# Side-chain replacements in a minibinder against CheW

The target was the bacterial chemotaxis protein CheW.

Target sequence: MSAPTTSRTTQLATFWLDGDLYGVEVAHVQEVLRAQKLTRVPLAPPAVAGLINLRGQVVTAIELRERLGRPARPAGADSVVIVVRMHGEAVSFLVDGIADVVHVDAVDFEQPPDTLDGRARELIRGAYKLDGRLLLALDVARAVAA

Starting binder sequence: QLMSVLEFVALLARVLSRFYRSPEANEEIERQIEEVFRILDPEGSGKIEFSEENLERGLRSENAFVRELFRELRRQ

Binding was never measured; every structure and outcome here came from a prediction model.

## Step 1: A13I/S22G

The binder's Ala13, in helix 1, rested against the target's Val58, while the backbone of loop residue Ser22 hydrogen-bonded to the target's Asn53. Carrying A13I/S22G, the modelled complex appeared less stable than the starting design.

Ile13 met Leu51 and Thr60 instead, and Gly22 lost the hydrogen bond. The binder's Val9, Leu16 and Pro23 also lost contacts. Extra bulk may have shifted the helix, or glycine may have loosened the loop.

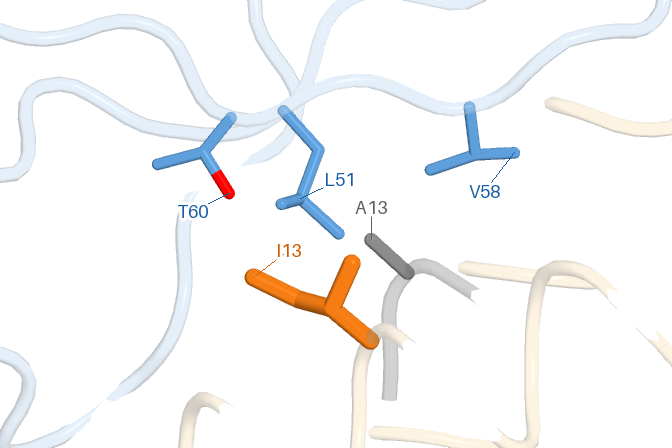
A13I beside the target's Leu51, Val58 and Thr60, with the old side chain gray, the new one orange and target residues blue. Each close-up shows one of several predicted models, with close polar atoms joined by dashes; the text follows the consensus of the predictions, so the two can differ.

## Step 2: V5I/L16E

In helix 1, Val5 lay against the target's Pro45 and Leu16 against its Val58. Compared with the starting design, the binder carrying V5I/L16E showed a predicted loss of affinity.

Both new residues kept those partners, but the binder's Pro23 left Arg55 and its Asn26 lost a hydrogen bond to Asn53. A carboxylate against nonpolar Val58 was a plausible cause, though V5I could have contributed.

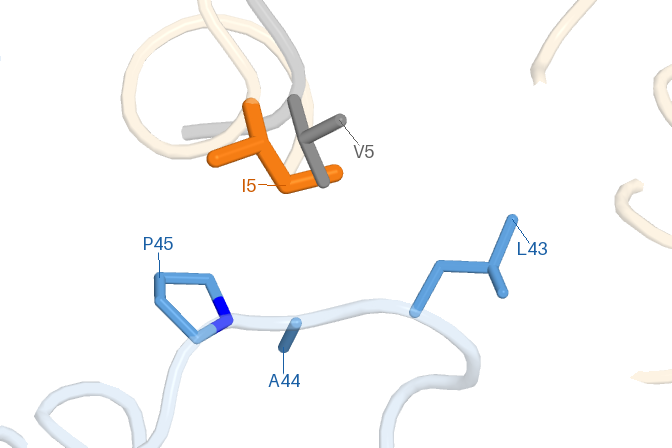
V5I with the target's Leu43, Ala44 and Pro45.

## Step 3: I48M

Ile48, in a binder loop, leaned on the target's Leu43. The I48M variant was predicted to bind about as well as the starting design.

Met48 only grazed Leu43, suggesting that a snug fit here mattered little.

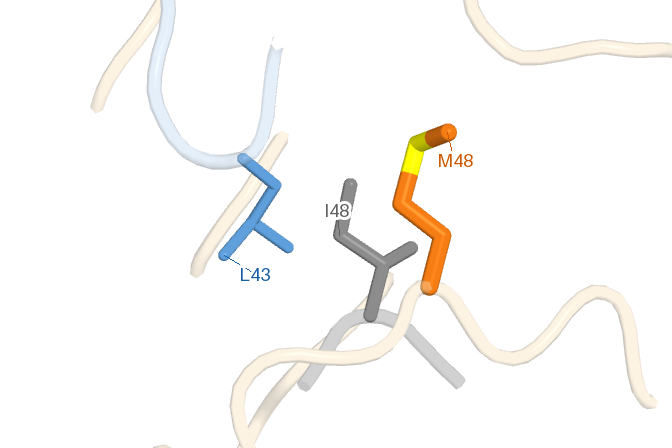
I48M near the target's Leu43.

## Step 4: A13W/P23T

The binder's Ala13 sat against the target's Val58, and its loop residue Pro23 against Arg55. With A13W/P23T, binding was expected to fall far below that of the starting design.

The model could not place this binder reliably, so its contacts were unknown. Tryptophan probably overfilled a space suited to alanine, in keeping with step 1, but neither step changed Ala13 alone.

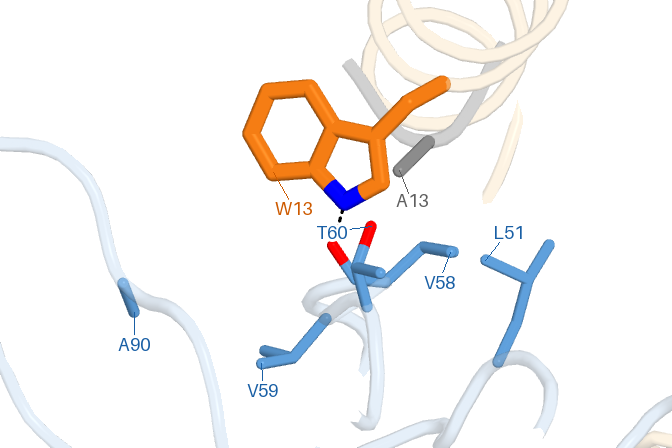
A13W with the target's Leu51, Val58, Val59, Thr60 and Ala90.

## Step 5: R14K

Arg14, in the binder's first helix, brushed the target's Glu89. Predicted affinity for the R14K variant stayed about the same.

Lys14 formed a salt bridge with Glu89. Such pairs often yield little overall, because both charges must give up favorable contacts with water.

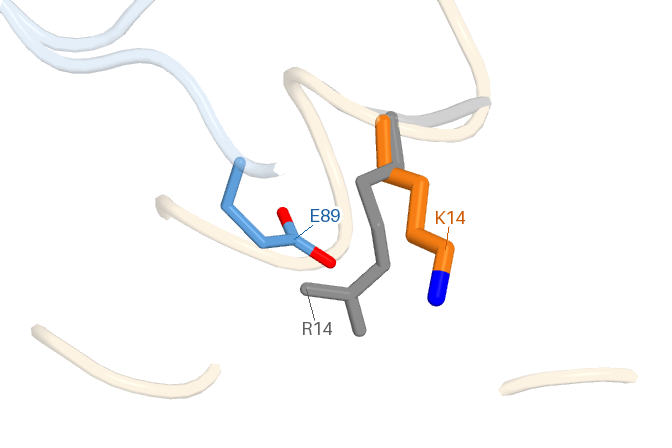
R14K opposite the target's Glu89.

## Step 6: G46L

The binder's loop residue Gly46 made only slight contact with the target's Leu43. Carrying G46L, the modelled complex appeared about as stable as the starting design.

Leu46 settled against Leu43. Any benefit from this nonpolar contact may have been offset by the loss of glycine's backbone freedom.

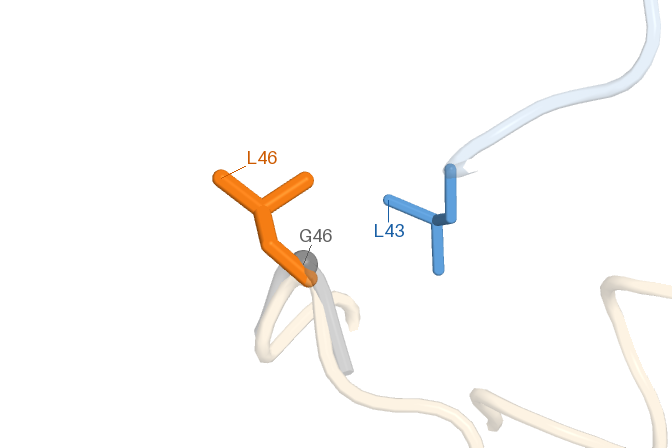
G46L beside the target's Leu43.

## Step 7: K47N

Lys47, in the same loop, also skimmed the target's Leu43. Relative to the starting design, the binder carrying K47N showed essentially no change in predicted affinity.

Asn47 touched Leu43 just as lightly, so lysine's length and charge seemed dispensable.

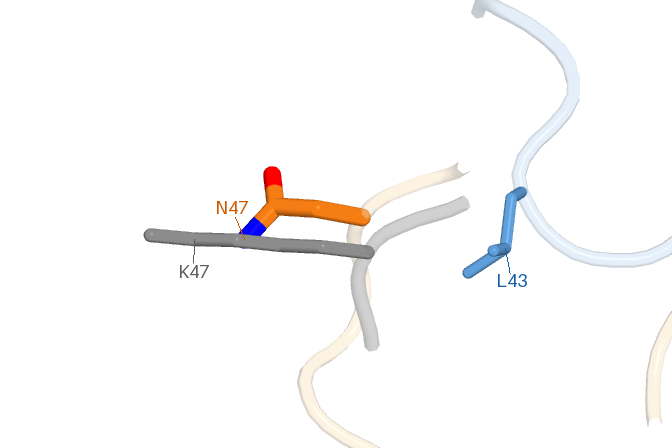
K47N near the target's Leu43.

## Step 8: R14S

This replacement shortened the binder's Arg14, which had glancing contact with the target's Glu89. For R14S, the prediction was rough parity with the starting design.

Ser14 made no lasting contact with the target. Taken with step 5, this suggested that pairing with Glu89 contributed little.

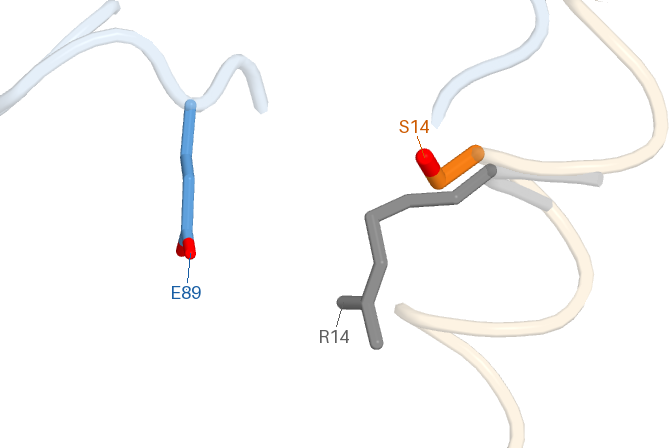
R14S and the target's Glu89.

## Step 9: V9M/R21S

Val9, in helix 1, nestled against the target's Val41 and Thr60, while loop residue Arg21 grazed its Arg55 and Gly56. With V9M/R21S, binding was expected to decrease relative to the starting design.

Met9 kept Val41 but lost Thr60, and the binder's Ile33 gained contact with Val41. Ser21 touched what arginine had. Suspicion therefore fell on methionine, although this pair could not establish that.

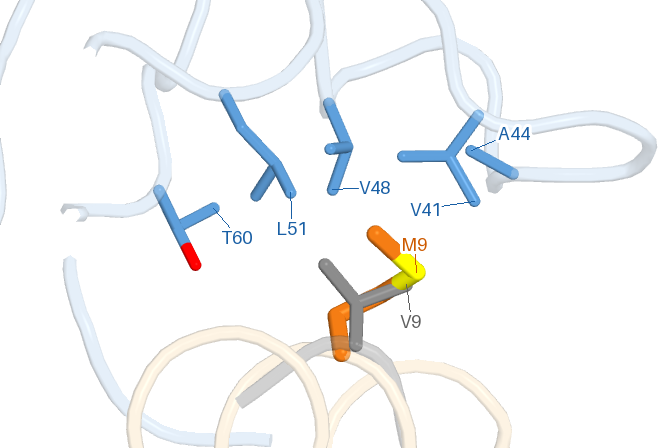
V9M among the target's Val41, Ala44, Val48, Leu51 and Thr60.

## Step 10: R14K/P23D

The binder's Arg14 lightly touched the target's Glu89, and its Pro23 lay against Arg55. Predicted affinity for R14K/P23D stayed about level with the starting design.

Lys14 again formed its salt bridge, whereas Asp23 merely brushed Asn53, Arg55 and Gly56. Since R14K alone had been neutral, position 23 appeared not to require proline.

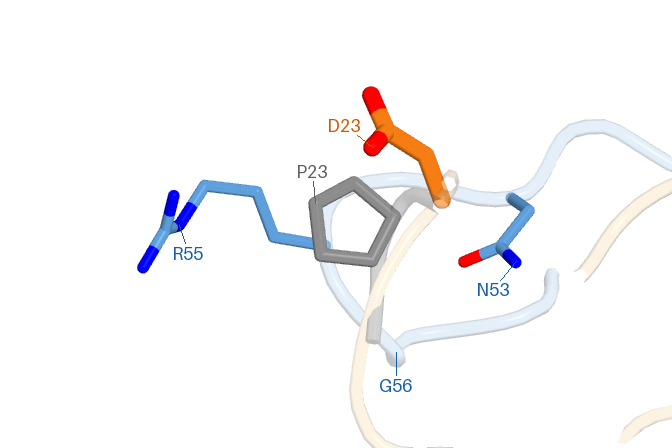
P23D with the target's Asn53, Arg55 and Gly56.

## Step 11: V9M

Here the binder's Val9, lying against the target's Val41 and Thr60, was replaced alone. Carrying V9M, the modelled complex appeared less stable than the starting design.

Met9 contacted Val41 and Ala44 but again lost Thr60, while the binder's Ile33 again reached Val41. This replacement was thus enough to explain the direction of step 9. Compact, branched valine probably fitted between Val41 and Thr60 better than a long, flexible chain.

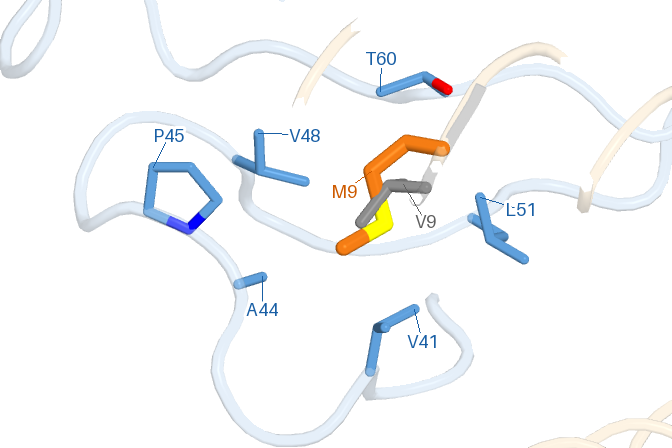
V9M with the target's Val41, Ala44, Pro45, Val48, Leu51 and Thr60.

## Step 12: S22A/P23A

In the loop between the binder's first two helices, Ser22 made a backbone hydrogen bond to the target's Asn53, and Pro23 rested on Arg55. Compared with the starting design, the binder carrying S22A/P23A showed a predicted loss of affinity.

Ala23 retained Arg55, but Ala22 only grazed Arg55 and Gly56, and the bond to Asn53 passed to the backbone of the binder's Glu24. Serine may have held the loop in shape, as step 1 also hinted, though it was never replaced alone.

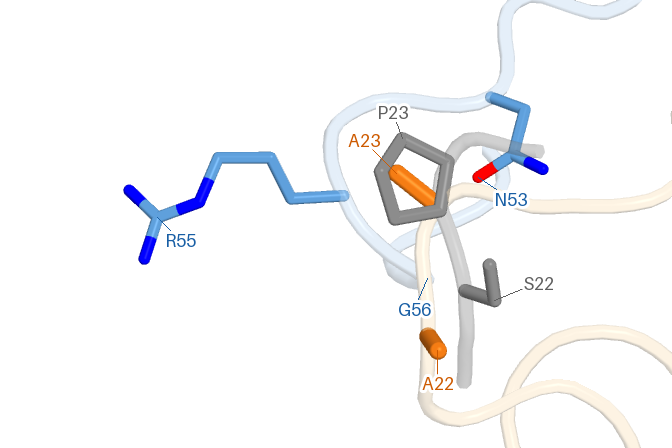
S22A/P23A beside the target's Asn53, Arg55 and Gly56.

## Step 13: E7G/I33V

Glu7, in helix 1, had no persistent target contact, and Ile33, in helix 2, pressed against the target's Pro42. The E7G/I33V variant gave a predicted gain in affinity and became the best design so far, with both replacements carried forward.

Gly7 just reached Ala146, while Val33 lightly touched Thr39, Arg40, Val41, Pro42 and Leu51. These faint contacts did not explain the gain, and neither replacement could be credited separately.

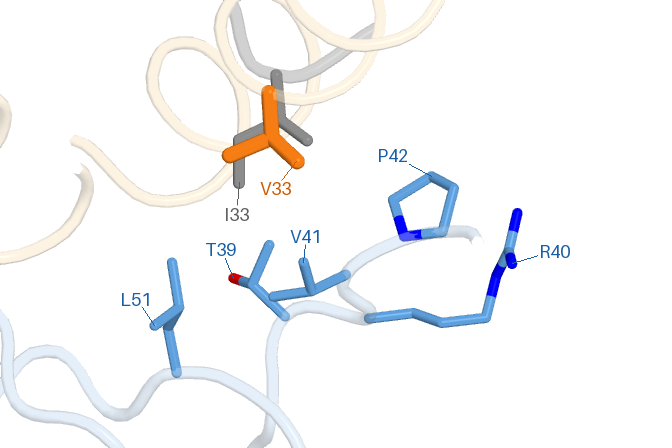
I33V with the target's Thr39, Arg40, Val41, Pro42 and Leu51.

## Step 14: A10L

Ala10, in the binder's first helix, only just reached the target's Thr60. With A10L added, binding was expected to increase over the best design so far, and this replacement was also kept.

Leu10 made firm contact with Thr60. It probably filled space that alanine had left empty, burying nonpolar surface against the threonine's methyl group.

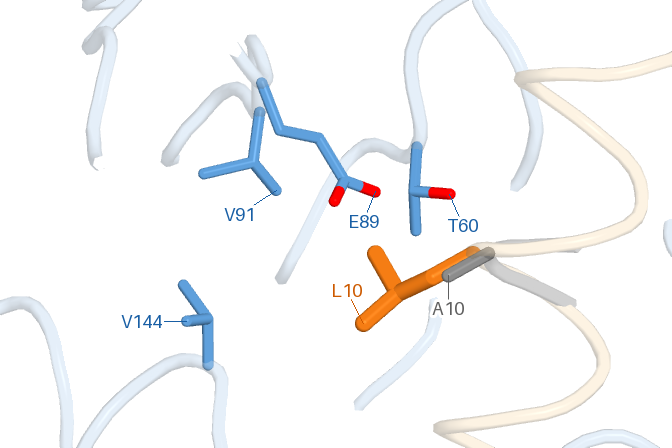
A10L with the target's Thr60, Glu89, Val91 and Val144.

## Step 15: S17L/E30K

Ser17, in helix 1, hydrogen-bonded to the backbone of the target's Val58, and Glu30, in helix 2, lay against its Thr39. Predicted affinity for S17L/E30K went down relative to the best design so far.

Leu17 moved against Gln57, and Lys30 only skimmed Thr39. The binder's Ala13 and Leu16 lost Val58, while its Val5 gained Ala44 and its Leu6 and Val9 gained Val48. Leucine lacks serine's hydroxyl and may have tilted the helix, although E30K could have shared the blame.

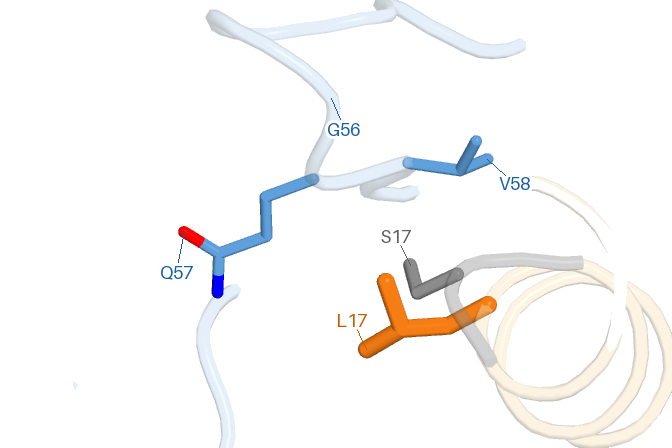
S17L beside the target's Gly56, Gln57 and Val58.

## Step 16: K47R

The binder's loop residue Lys47 made marginal contact with the target's Leu43. Carrying K47R, the modelled complex appeared about as stable as the best design so far.

Arg47 was equally peripheral, consistent with the tolerance seen in step 7.

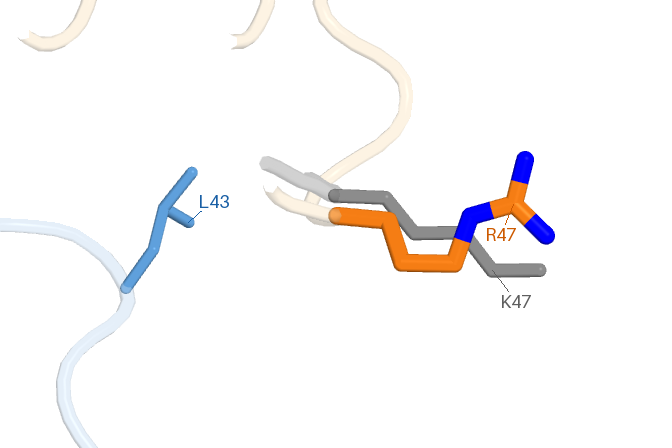
K47R near the target's Leu43.

## Step 17: F37L

Phe37, in the binder's second helix, covered the target's Val41 and Pro42. Compared with the best design so far, the binder carrying F37L showed about the same predicted affinity and was not adopted.

Leu37 kept Pro42 but lost Val41, suggesting that a smaller nonpolar side chain sufficed.

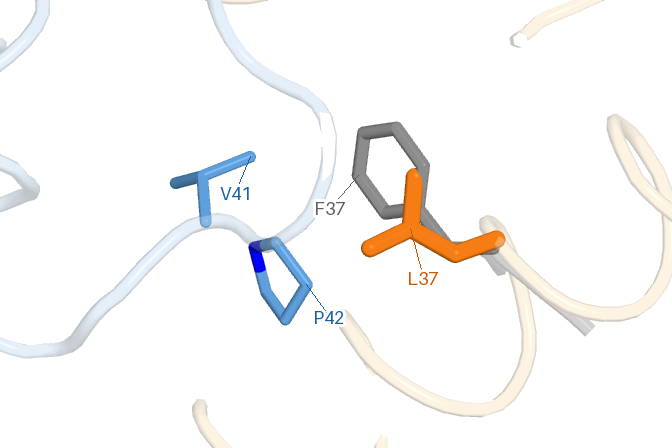
F37L with the target's Val41 and Pro42.

## The resulting design

The best design overall came from step 14 and carried E7G/A10L/I33V. It was predicted to bind far better than the starting design, with a confidently modelled interface.

Final binder sequence: QLMSVLGFVLLLARVLSRFYRSPEANEEIERQVEEVFRILDPEGSGKIEFSEENLERGLRSENAFVRELFRELRRQ

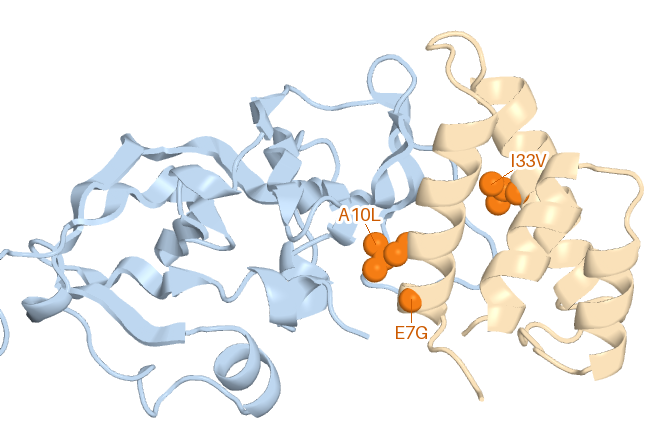
The final complex, with the target pale blue, the binder pale orange and side chains that differ from the start as orange spheres.

## What the predictions favored against CheW

The predictions favored a largely nonpolar first helix fitted closely to the target's Val41, Val58 and Thr60. Binder position 9 preferred valine to methionine, while position 10 preferred leucine to alanine. Small Ala13 and nonpolar Leu16 appeared to suit Val58, though that evidence came from paired replacements. Gly7 and Val33 were supported only as a pair.

The best design also retained hydrogen bonds from its Ser17 to the target's Val58 backbone, and from its Ser22 backbone and Asn26 to the target's Asn53. On helix 2, Glu30 met Thr39, and position 37 accepted either phenylalanine or leucine against Pro42.

The predictions argued against methionine at binder position 9 and, less conclusively, against bulk at 13, negative charge at 16, and removing the serines at 17 and 22. A salt bridge to the target's Glu89 and changes around its Leu43 brought no clear predicted benefit.